# Designing a minibinder for a phage protein

How does a small protein grip a surface where greasy side chains lie among charged ones, and where polar groups give up water only at a cost? That is the problem facing this 77-residue minibinder, whose target is a phage protein from Gammaproteobacteria, or possibly one domain of it.

Target sequence: MTEFWVIDTKVKVSPESSYEQDGSEWYYGRSVVPARSVEEAIQLLSRSLKAKHVYIENILAVINYDHQNWNSVDDEQYKTTESYEKSKEKNDVVTAVLASGLYLEAE

Starting binder: SSSSLVQVQVEKDKDSNELFVTVVPGEGFDADAVIEVIISLLKFFNMTRASVFFQEEVSEEDRDKIVDAVKKFLESQ

Structure prediction before any mutation:
């Protein structure tokens, strides 16, 4: 049975990546992953990010999408519901936006 | 097939090859889900040791279940 996993990551972005970069050492992302288990979800996420030259340094949260109410911050800042709908439509990993560690640390 | 909120904070120590995990309970906390996440992280990061920490809201029963399962996994490696 496929579930949708919301996974927050701390990542390293290689210079080869097409993701926008501002010189930060670390970036932070939220992804939605369709998978049958959390182990599979992590492997699929890693593969998807690696193909984009993004490498997981740490996993900060793992959440089952259907078992939580998503508030306006989750949708405004993290695009969680939008990413879930895209992930469900595509049956694929969706990673919204990689936030720069420099911006997060400055706050 | 349990579906739960699991928040973990992970630190890796290269010298000891140890994963430090802090379990943060949330809505729908389920010890079995936490165990699956921790073991998946140990496999993914290829760690041979683990230290698990809990916020105070986690029951002793759940703490024991999680620690025992992680210990058993590491001993089987």
């Amino acid at each position: 049975m496929t579930e949708f996993w919301v996974i927050d990551t701390k990542v390293k972005v290689s210079p080869e990546s097409s993701y926008e970069q501002d010189g930060s050492e670390w970036y932070y992302g939220r992804s939605v992953v369709p998978a049958r288990s959390v182990e599979e979800a992590i492997q699929l996420l890693s593969r998807s990010l690696k193909a984009k030259h993004v490498y997981i340094e740490n996993i900060l949260a793992v959440i089952n999408y259907d078992h939580q109410n998503w508030n306006s911050v989750d949708d405004e800042q993290y695009k969680t519901t939008e990413s879930y709908e895209k992930s469900k439509e595509k049956n694929d990993v969706v990673t919204a936006v990689l936030a720069s560690g420099l911006y997060l640390e400055a706050e | 097939s349990s579906s739960s909120l699991v928040q973990v904070q992970v630190e890796k120590d290269k010298d000891s090859n140890e994963l430090f995990v802090t379990v943060v309970p949330g809505e729908g906390f389920d010890a079995d889900a936490v165990i699956e996440v921790i073991i998946s992280l140990l496999k993914f990061f290829n760690m041979t040791r683990a230290s698990v920490f809990f916020q105070e809201e986690v029951s002793e029963e759940d703490r024991d279940k999680i620690v025992d399962a992680v210990k058993k996994f590491l001993e089987s490696q």

All structures and binding effects here are model predictions, so experiments might disagree. Each variant is built from and compared with the incumbent, the best design so far. Residues belong to the binder unless marked as the target's.

## Variant 1

Q: What is the verdict on methionine in place of Val6 and lysine in place of Glu36?

A: Neutral, as predicted, so the incumbent stays. Met6 reaches target Trp5, while Lys36 largely gives up target Val38. Gains and losses may cancel.

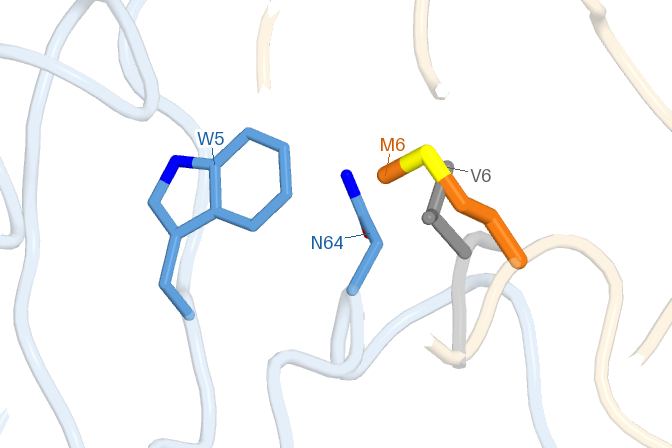
Methionine (orange) in place of Val6 (gray), with target Trp5 and Asn64 (blue). In every panel, a dashed line is a polar contact in that particular model; the discussion ignores those that don't recur across predictions.

## Variant 2

Q: Is binding better or worse with histidine in place of Ser3, phenylalanine in place of Val8 and isoleucine in place of Glu36?

A: Worse; predicted binding drops. Position 3 loses target His67, Ile36 only grazes target Val38, and Phe8 adds bulk without firm contact.

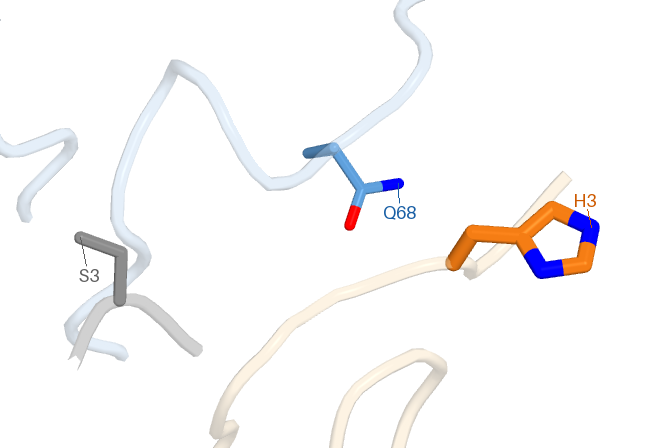
Histidine in place of Ser3, with target Gln68.

## Variant 3

Q: Would you keep asparagine in place of both Ser3 and Ser40?

A: Drop it; modelled binding suffers. The serines rest against target His67 and Glu39, respectively. The variant cannot be placed reliably, so the cause is unclear.

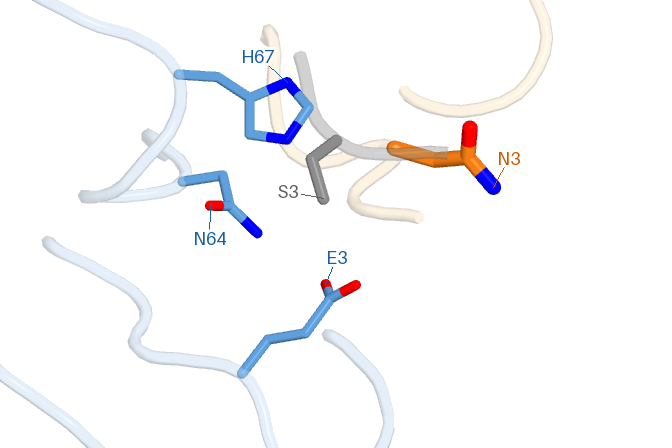
Asparagine in place of Ser3, overlaid on the earlier pose, with target Glu3, Asn64 and His67.

## Variant 4

Q: Does binding improve with arginine in place of Glu11, proline in place of Glu27 and alanine in place of Val37?

A: Yes, it is predicted to be far better, and all three mutations carry forward. Previously unengaged, loop position 27 gains a backbone hydrogen bond to target His67, while Arg11 brushes target Ile59. Ala37 keeps target Val38 but releases target Val62. Residues 3 to 5 gain contacts, although Lys43 loses its salt bridge to target Glu39. Proline may stiffen the loop and alanine may let the helix settle, but neither is tested alone.

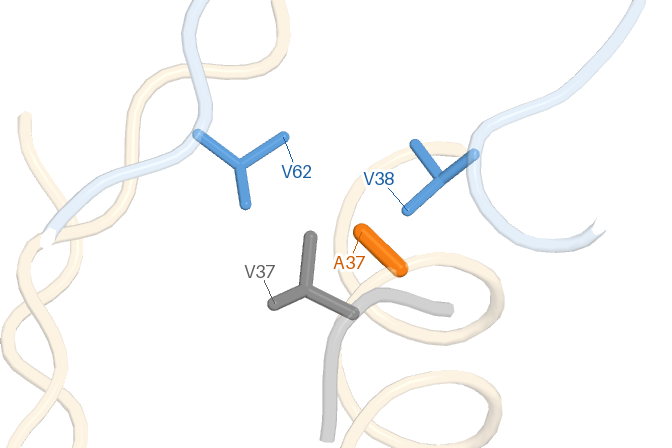
Alanine in place of Val37, with target Val38 and Val62.

## Variant 5

Q: Should proline in place of Glu36 and methionine in place of Leu41 go into affinity maturation?

A: No; they seem to undermine predicted binding severely. Leu41 nestles among target Ile42, Ile59 and Val62, of which methionine keeps only Ile59. Proline may also distort the helix, and Ser3 and Ser4 lose hydrogen bonds.

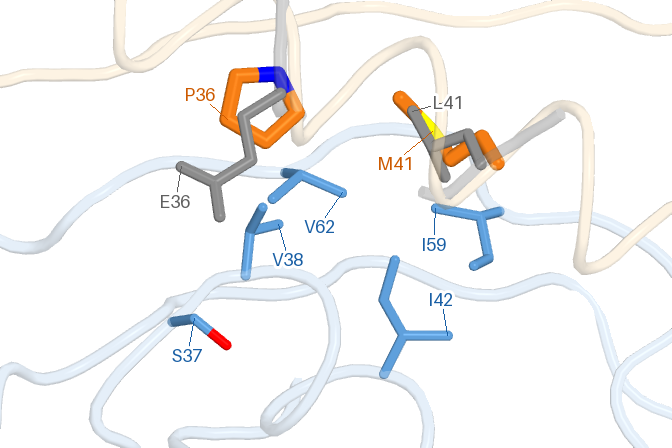
Methionine in place of Leu41 and proline in place of Glu36, with target Val38, Ile42, Ile59 and Val62.

## Variant 6

Q: What is the verdict on threonine in place of Leu5, lysine in place of Ser40 and leucine in place of Phe45?

A: Highly detrimental, by prediction. In the incumbent, Leu5 meets target His67, Ser40 meets target Val38 and Glu39, and Phe45 covers target Ile56, Asn58 and Ile59. Losing that ring may matter, but no dependable pose emerges.

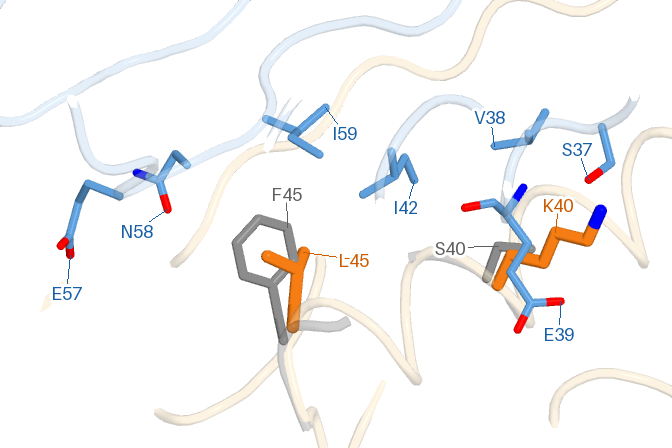
Leucine in place of Phe45 and lysine in place of Ser40, overlaid on the earlier pose, with target Glu39 and Ile59.

## Variant 7

Q: Is binding better or worse with phenylalanine in place of Lys12 and methionine in place of both Pro27 and Phe45?

A: Far worse; computed binding drops, and the pose is uncertain. The mutations remove Lys12's salt bridge to target Glu57, Pro27's rigidity and Phe45's ring, any of which could contribute.

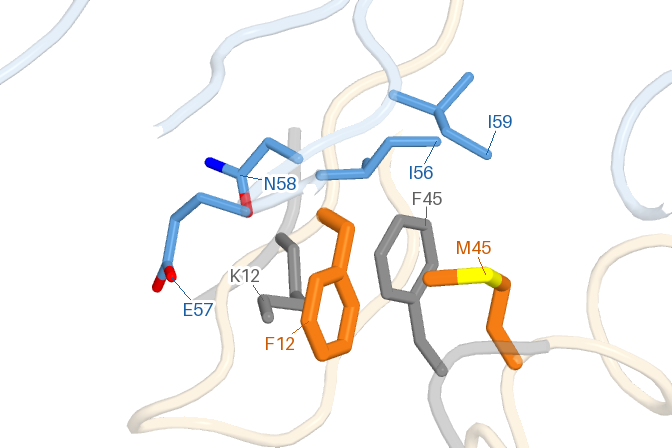
Phenylalanine in place of Lys12 and methionine in place of Phe45, with target Ile56 through Ile59.

## Variant 8

Q: Would you keep asparagine in place of Ser4 and leucine in place of Pro27?

A: Drop them; predicted binding suffers. Asn4 touches target Ile63 and hydrogen-bonds to the backbone of target Asn64, but positions 3, 5 and 27 all release target His67, which may outweigh that.

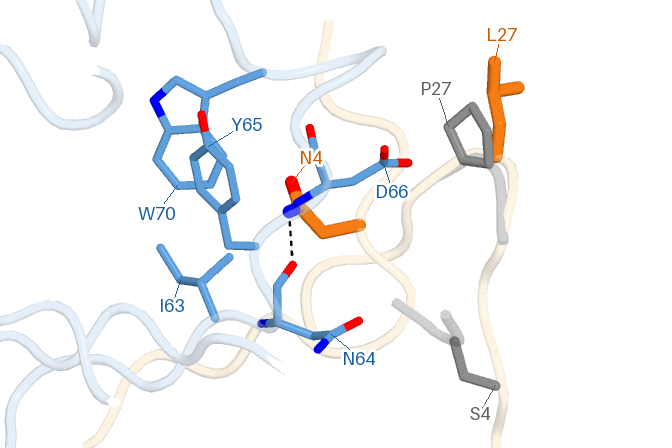
Asparagine in place of Ser4 and leucine in place of Pro27, with target Ile63, Asn64 and Trp70.

## Variant 9

Q: Does binding improve with glutamine in place of Ala37 and leucine in place of Phe44?

A: No, it is modelled as far worse, with no trustworthy pose. Phe44 spans target Ile42, Ser46, Ile56 and Ile59, a patch leucine may underfill. Glutamine could also crowd target Val38.

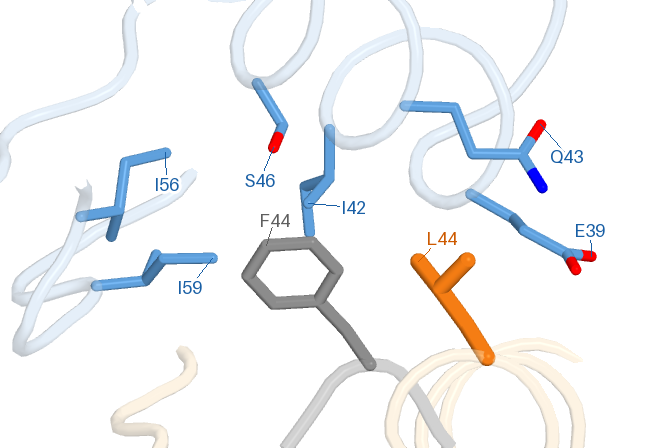
Leucine in place of Phe44, with target Ile42, Ser46, Ile56 and Ile59.

## Variant 10

Q: Should lysine in place of Leu5 and glutamate in place of Lys72 go into affinity maturation?

A: Yes; they seem to boost predicted binding, and both join the incumbent. Position 5 trades target His67 for a salt bridge with target Glu3 and contact with target Asn64, though Ser3 and Ser4 lose contacts. Position 72 has no steady partner before or after, making the new charge pair the likelier cause.

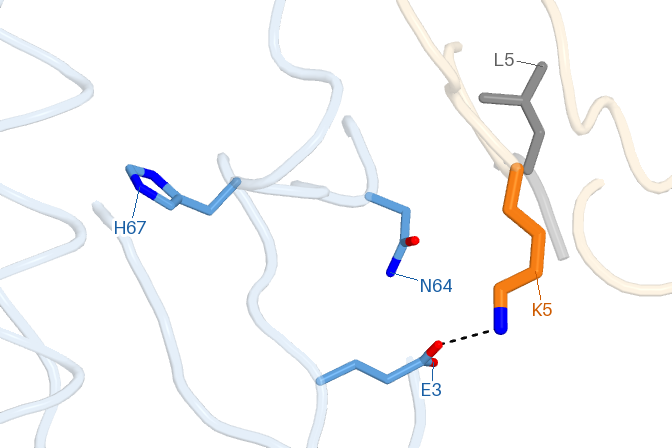
Lysine in place of Leu5, with target Glu3, Asn64 and His67.

## Variant 11

Q: What is the verdict on phenylalanine in place of Gln7 and asparagine in place of Phe44?

A: Strongly detrimental in the prediction, which leaves the pose unresolved. Small, polar asparagine probably suits the target isoleucines around Phe44 poorly. Replacing Gln7, which lies against target Ile63, may also hurt.

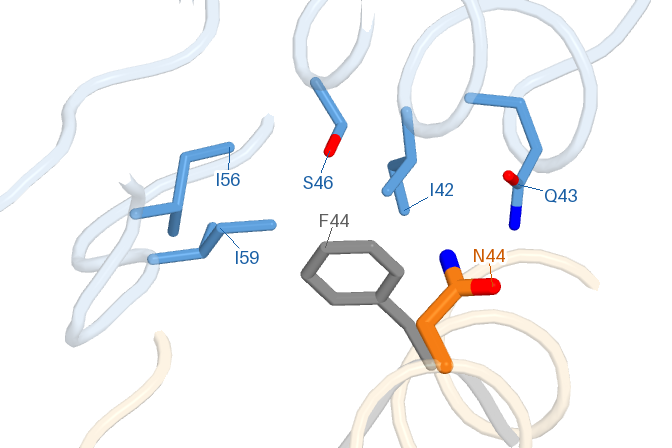
Asparagine in place of Phe44, overlaid on the earlier pose, with target Ile42, Ile56 and Ile59.

## Variant 12

Q: Is binding better or worse with alanine in place of Val8, tyrosine in place of Gln9 and leucine in place of Phe45?

A: Much worse; expected binding drops, and no convincing pose appears. Val8 holds target Val62 through backbone and side chain, whereas Gln9 only skims the target. Trimming Val8 and Phe45 plausibly sacrifices hydrophobic burial.

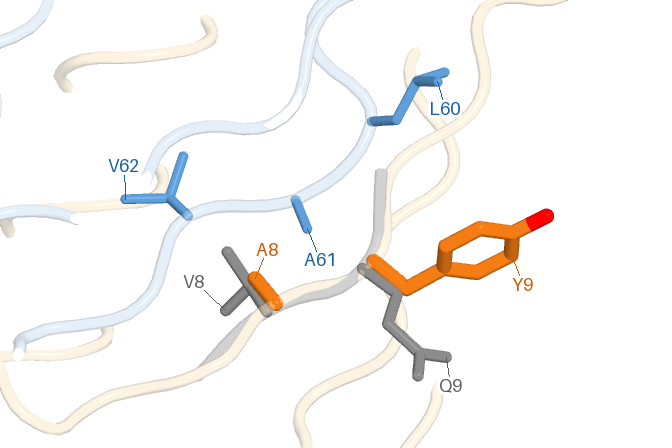
Tyrosine in place of Gln9 and alanine in place of Val8, overlaid on the earlier pose, with target Leu60 through Val62.

## Variant 13

Q: Would you keep asparagine in place of Ser2 and glycine in place of Ser4?

A: Keep them; predicted binding improves, giving a new incumbent. Ser2 merely brushes target Asn69, but Asn2 lies against target Trp70 and Asn71 and hydrogen-bonds to the latter's backbone. Gly4 sheds only marginal contacts, and its flexibility may help the amide reach.

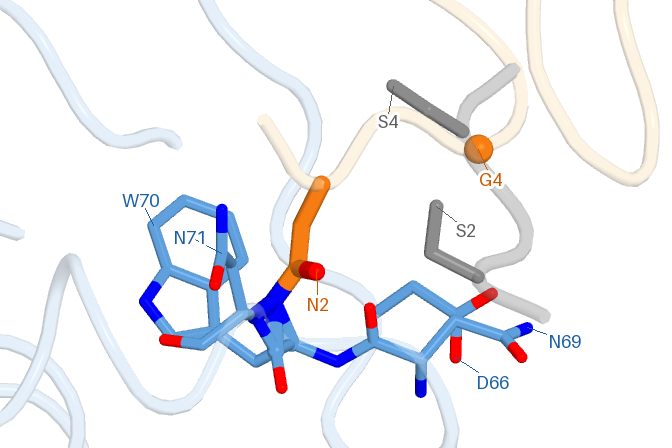
Asparagine in place of Ser2 and glycine in place of Ser4, with target Asn69, Trp70 and Asn71.

## Variant 14

Q: Does binding improve with methionine in place of Glu36 and phenylalanine in place of Leu41?

A: No, it is computed to be far worse, and the placement is unreliable. Glu36 hardly engages the target, so suspicion falls on phenylalanine, whose flat ring may not fit leucine's niche among target Ile42, Ile59 and Val62.

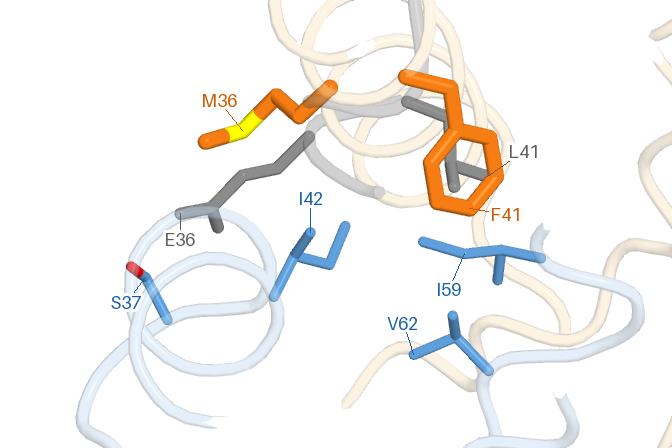
Phenylalanine in place of Leu41 and methionine in place of Glu36, with target Ser37, Ile42, Ile59 and Val62.

## Variant 15

Q: Should lysine in place of Val8 and isoleucine in place of Val10 go into affinity maturation?

A: No; they seem to undermine modelled binding badly. These strand valines form backbone hydrogen bonds with target Val62 and Leu60, respectively. A buried charge or extra bulk could disrupt that pairing, though no credible pose confirms it.

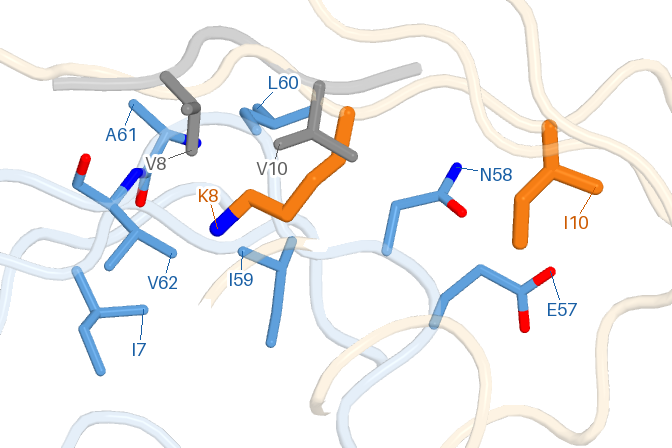
Isoleucine in place of Val10 and lysine in place of Val8, overlaid on the earlier pose, with target Leu60 and Val62.

## Variant 16

Q: What is the verdict on leucine in place of Lys5 and glycine in place of Ser16?

A: Very detrimental to predicted binding. The salt bridge to target Glu3 disappears, as does Lys12's hydrogen bond to the backbone of target Glu57. This supports a role for Lys5, although Gly16, which lacks steady target contact, could loosen its loop.

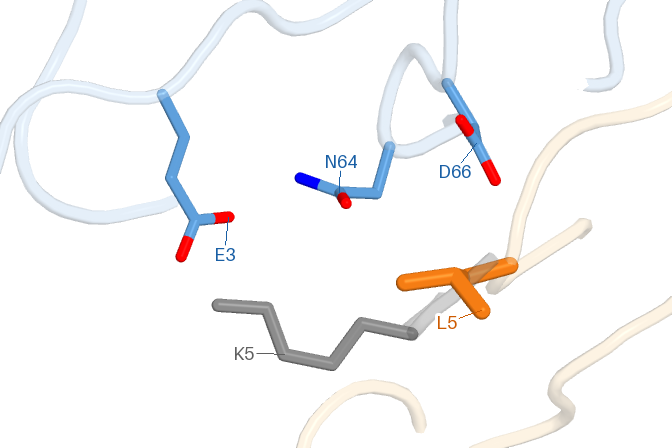
Leucine in place of Lys5, with target Glu3, Asn64 and Asp66.

## Variant 17

Q: Is binding better or worse with serine in place of Gln7 and lysine in place of Ala33?

A: Neither; predicted binding is about the same, and the incumbent stays. Ser7 retains little of glutamine's contact with target Ile63, suggesting that contact is dispensable. Position 33 remains unengaged.

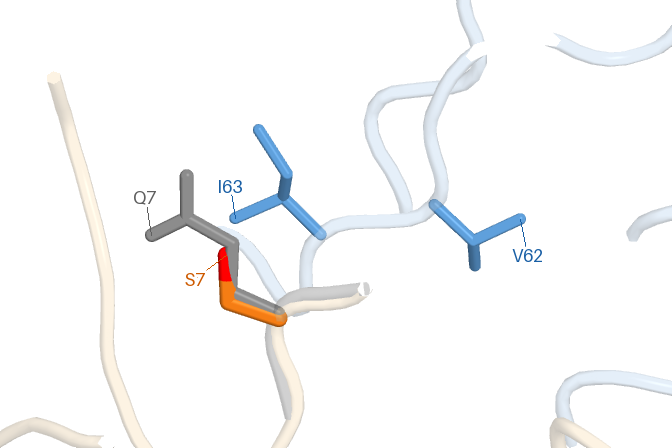
Serine in place of Gln7, with target Val62 and Ile63.

## What this target wants

The best design combines variants 4, 10 and 13 and is predicted to bind far better than the start, with a confidently modelled interface.

Final binder: SNSGKVQVQVRKDKDSNELFVTVVPGPGFDADAVIEAIISLLKFFNMTRASVFFQEEVSEEDRDKIVDAVKEFLESQ

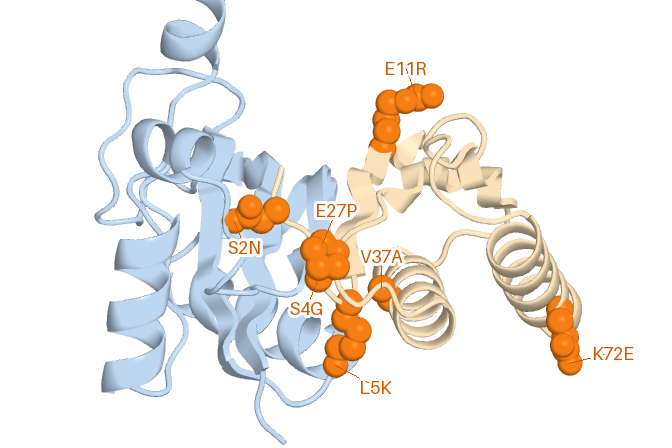
The final complex, with the target pale blue, the binder pale orange and side chains that differ from the start as orange spheres.

The predictions favor a binder strand whose Val6, Val8 and Val10 pair backbone to backbone with target Asn64, Val62 and Leu60, with Lys12 reaching target Glu57. On the helix they favor leucine at 41 and aromatic rings at 44 and 45 over the target's Ile42, Ile56 and Ile59 patch, with small residues at 37 and 40. In the loops they favor an amide at 2, a positive charge at 5 facing target Glu3, and proline at 27.

Because mutations come in groups, each preference is an inference. With that caution, the predictions argue against shrinking Phe44 or Phe45, reshaping Leu41, replacing Val8 or Pro27, and removing the charge of Lys5.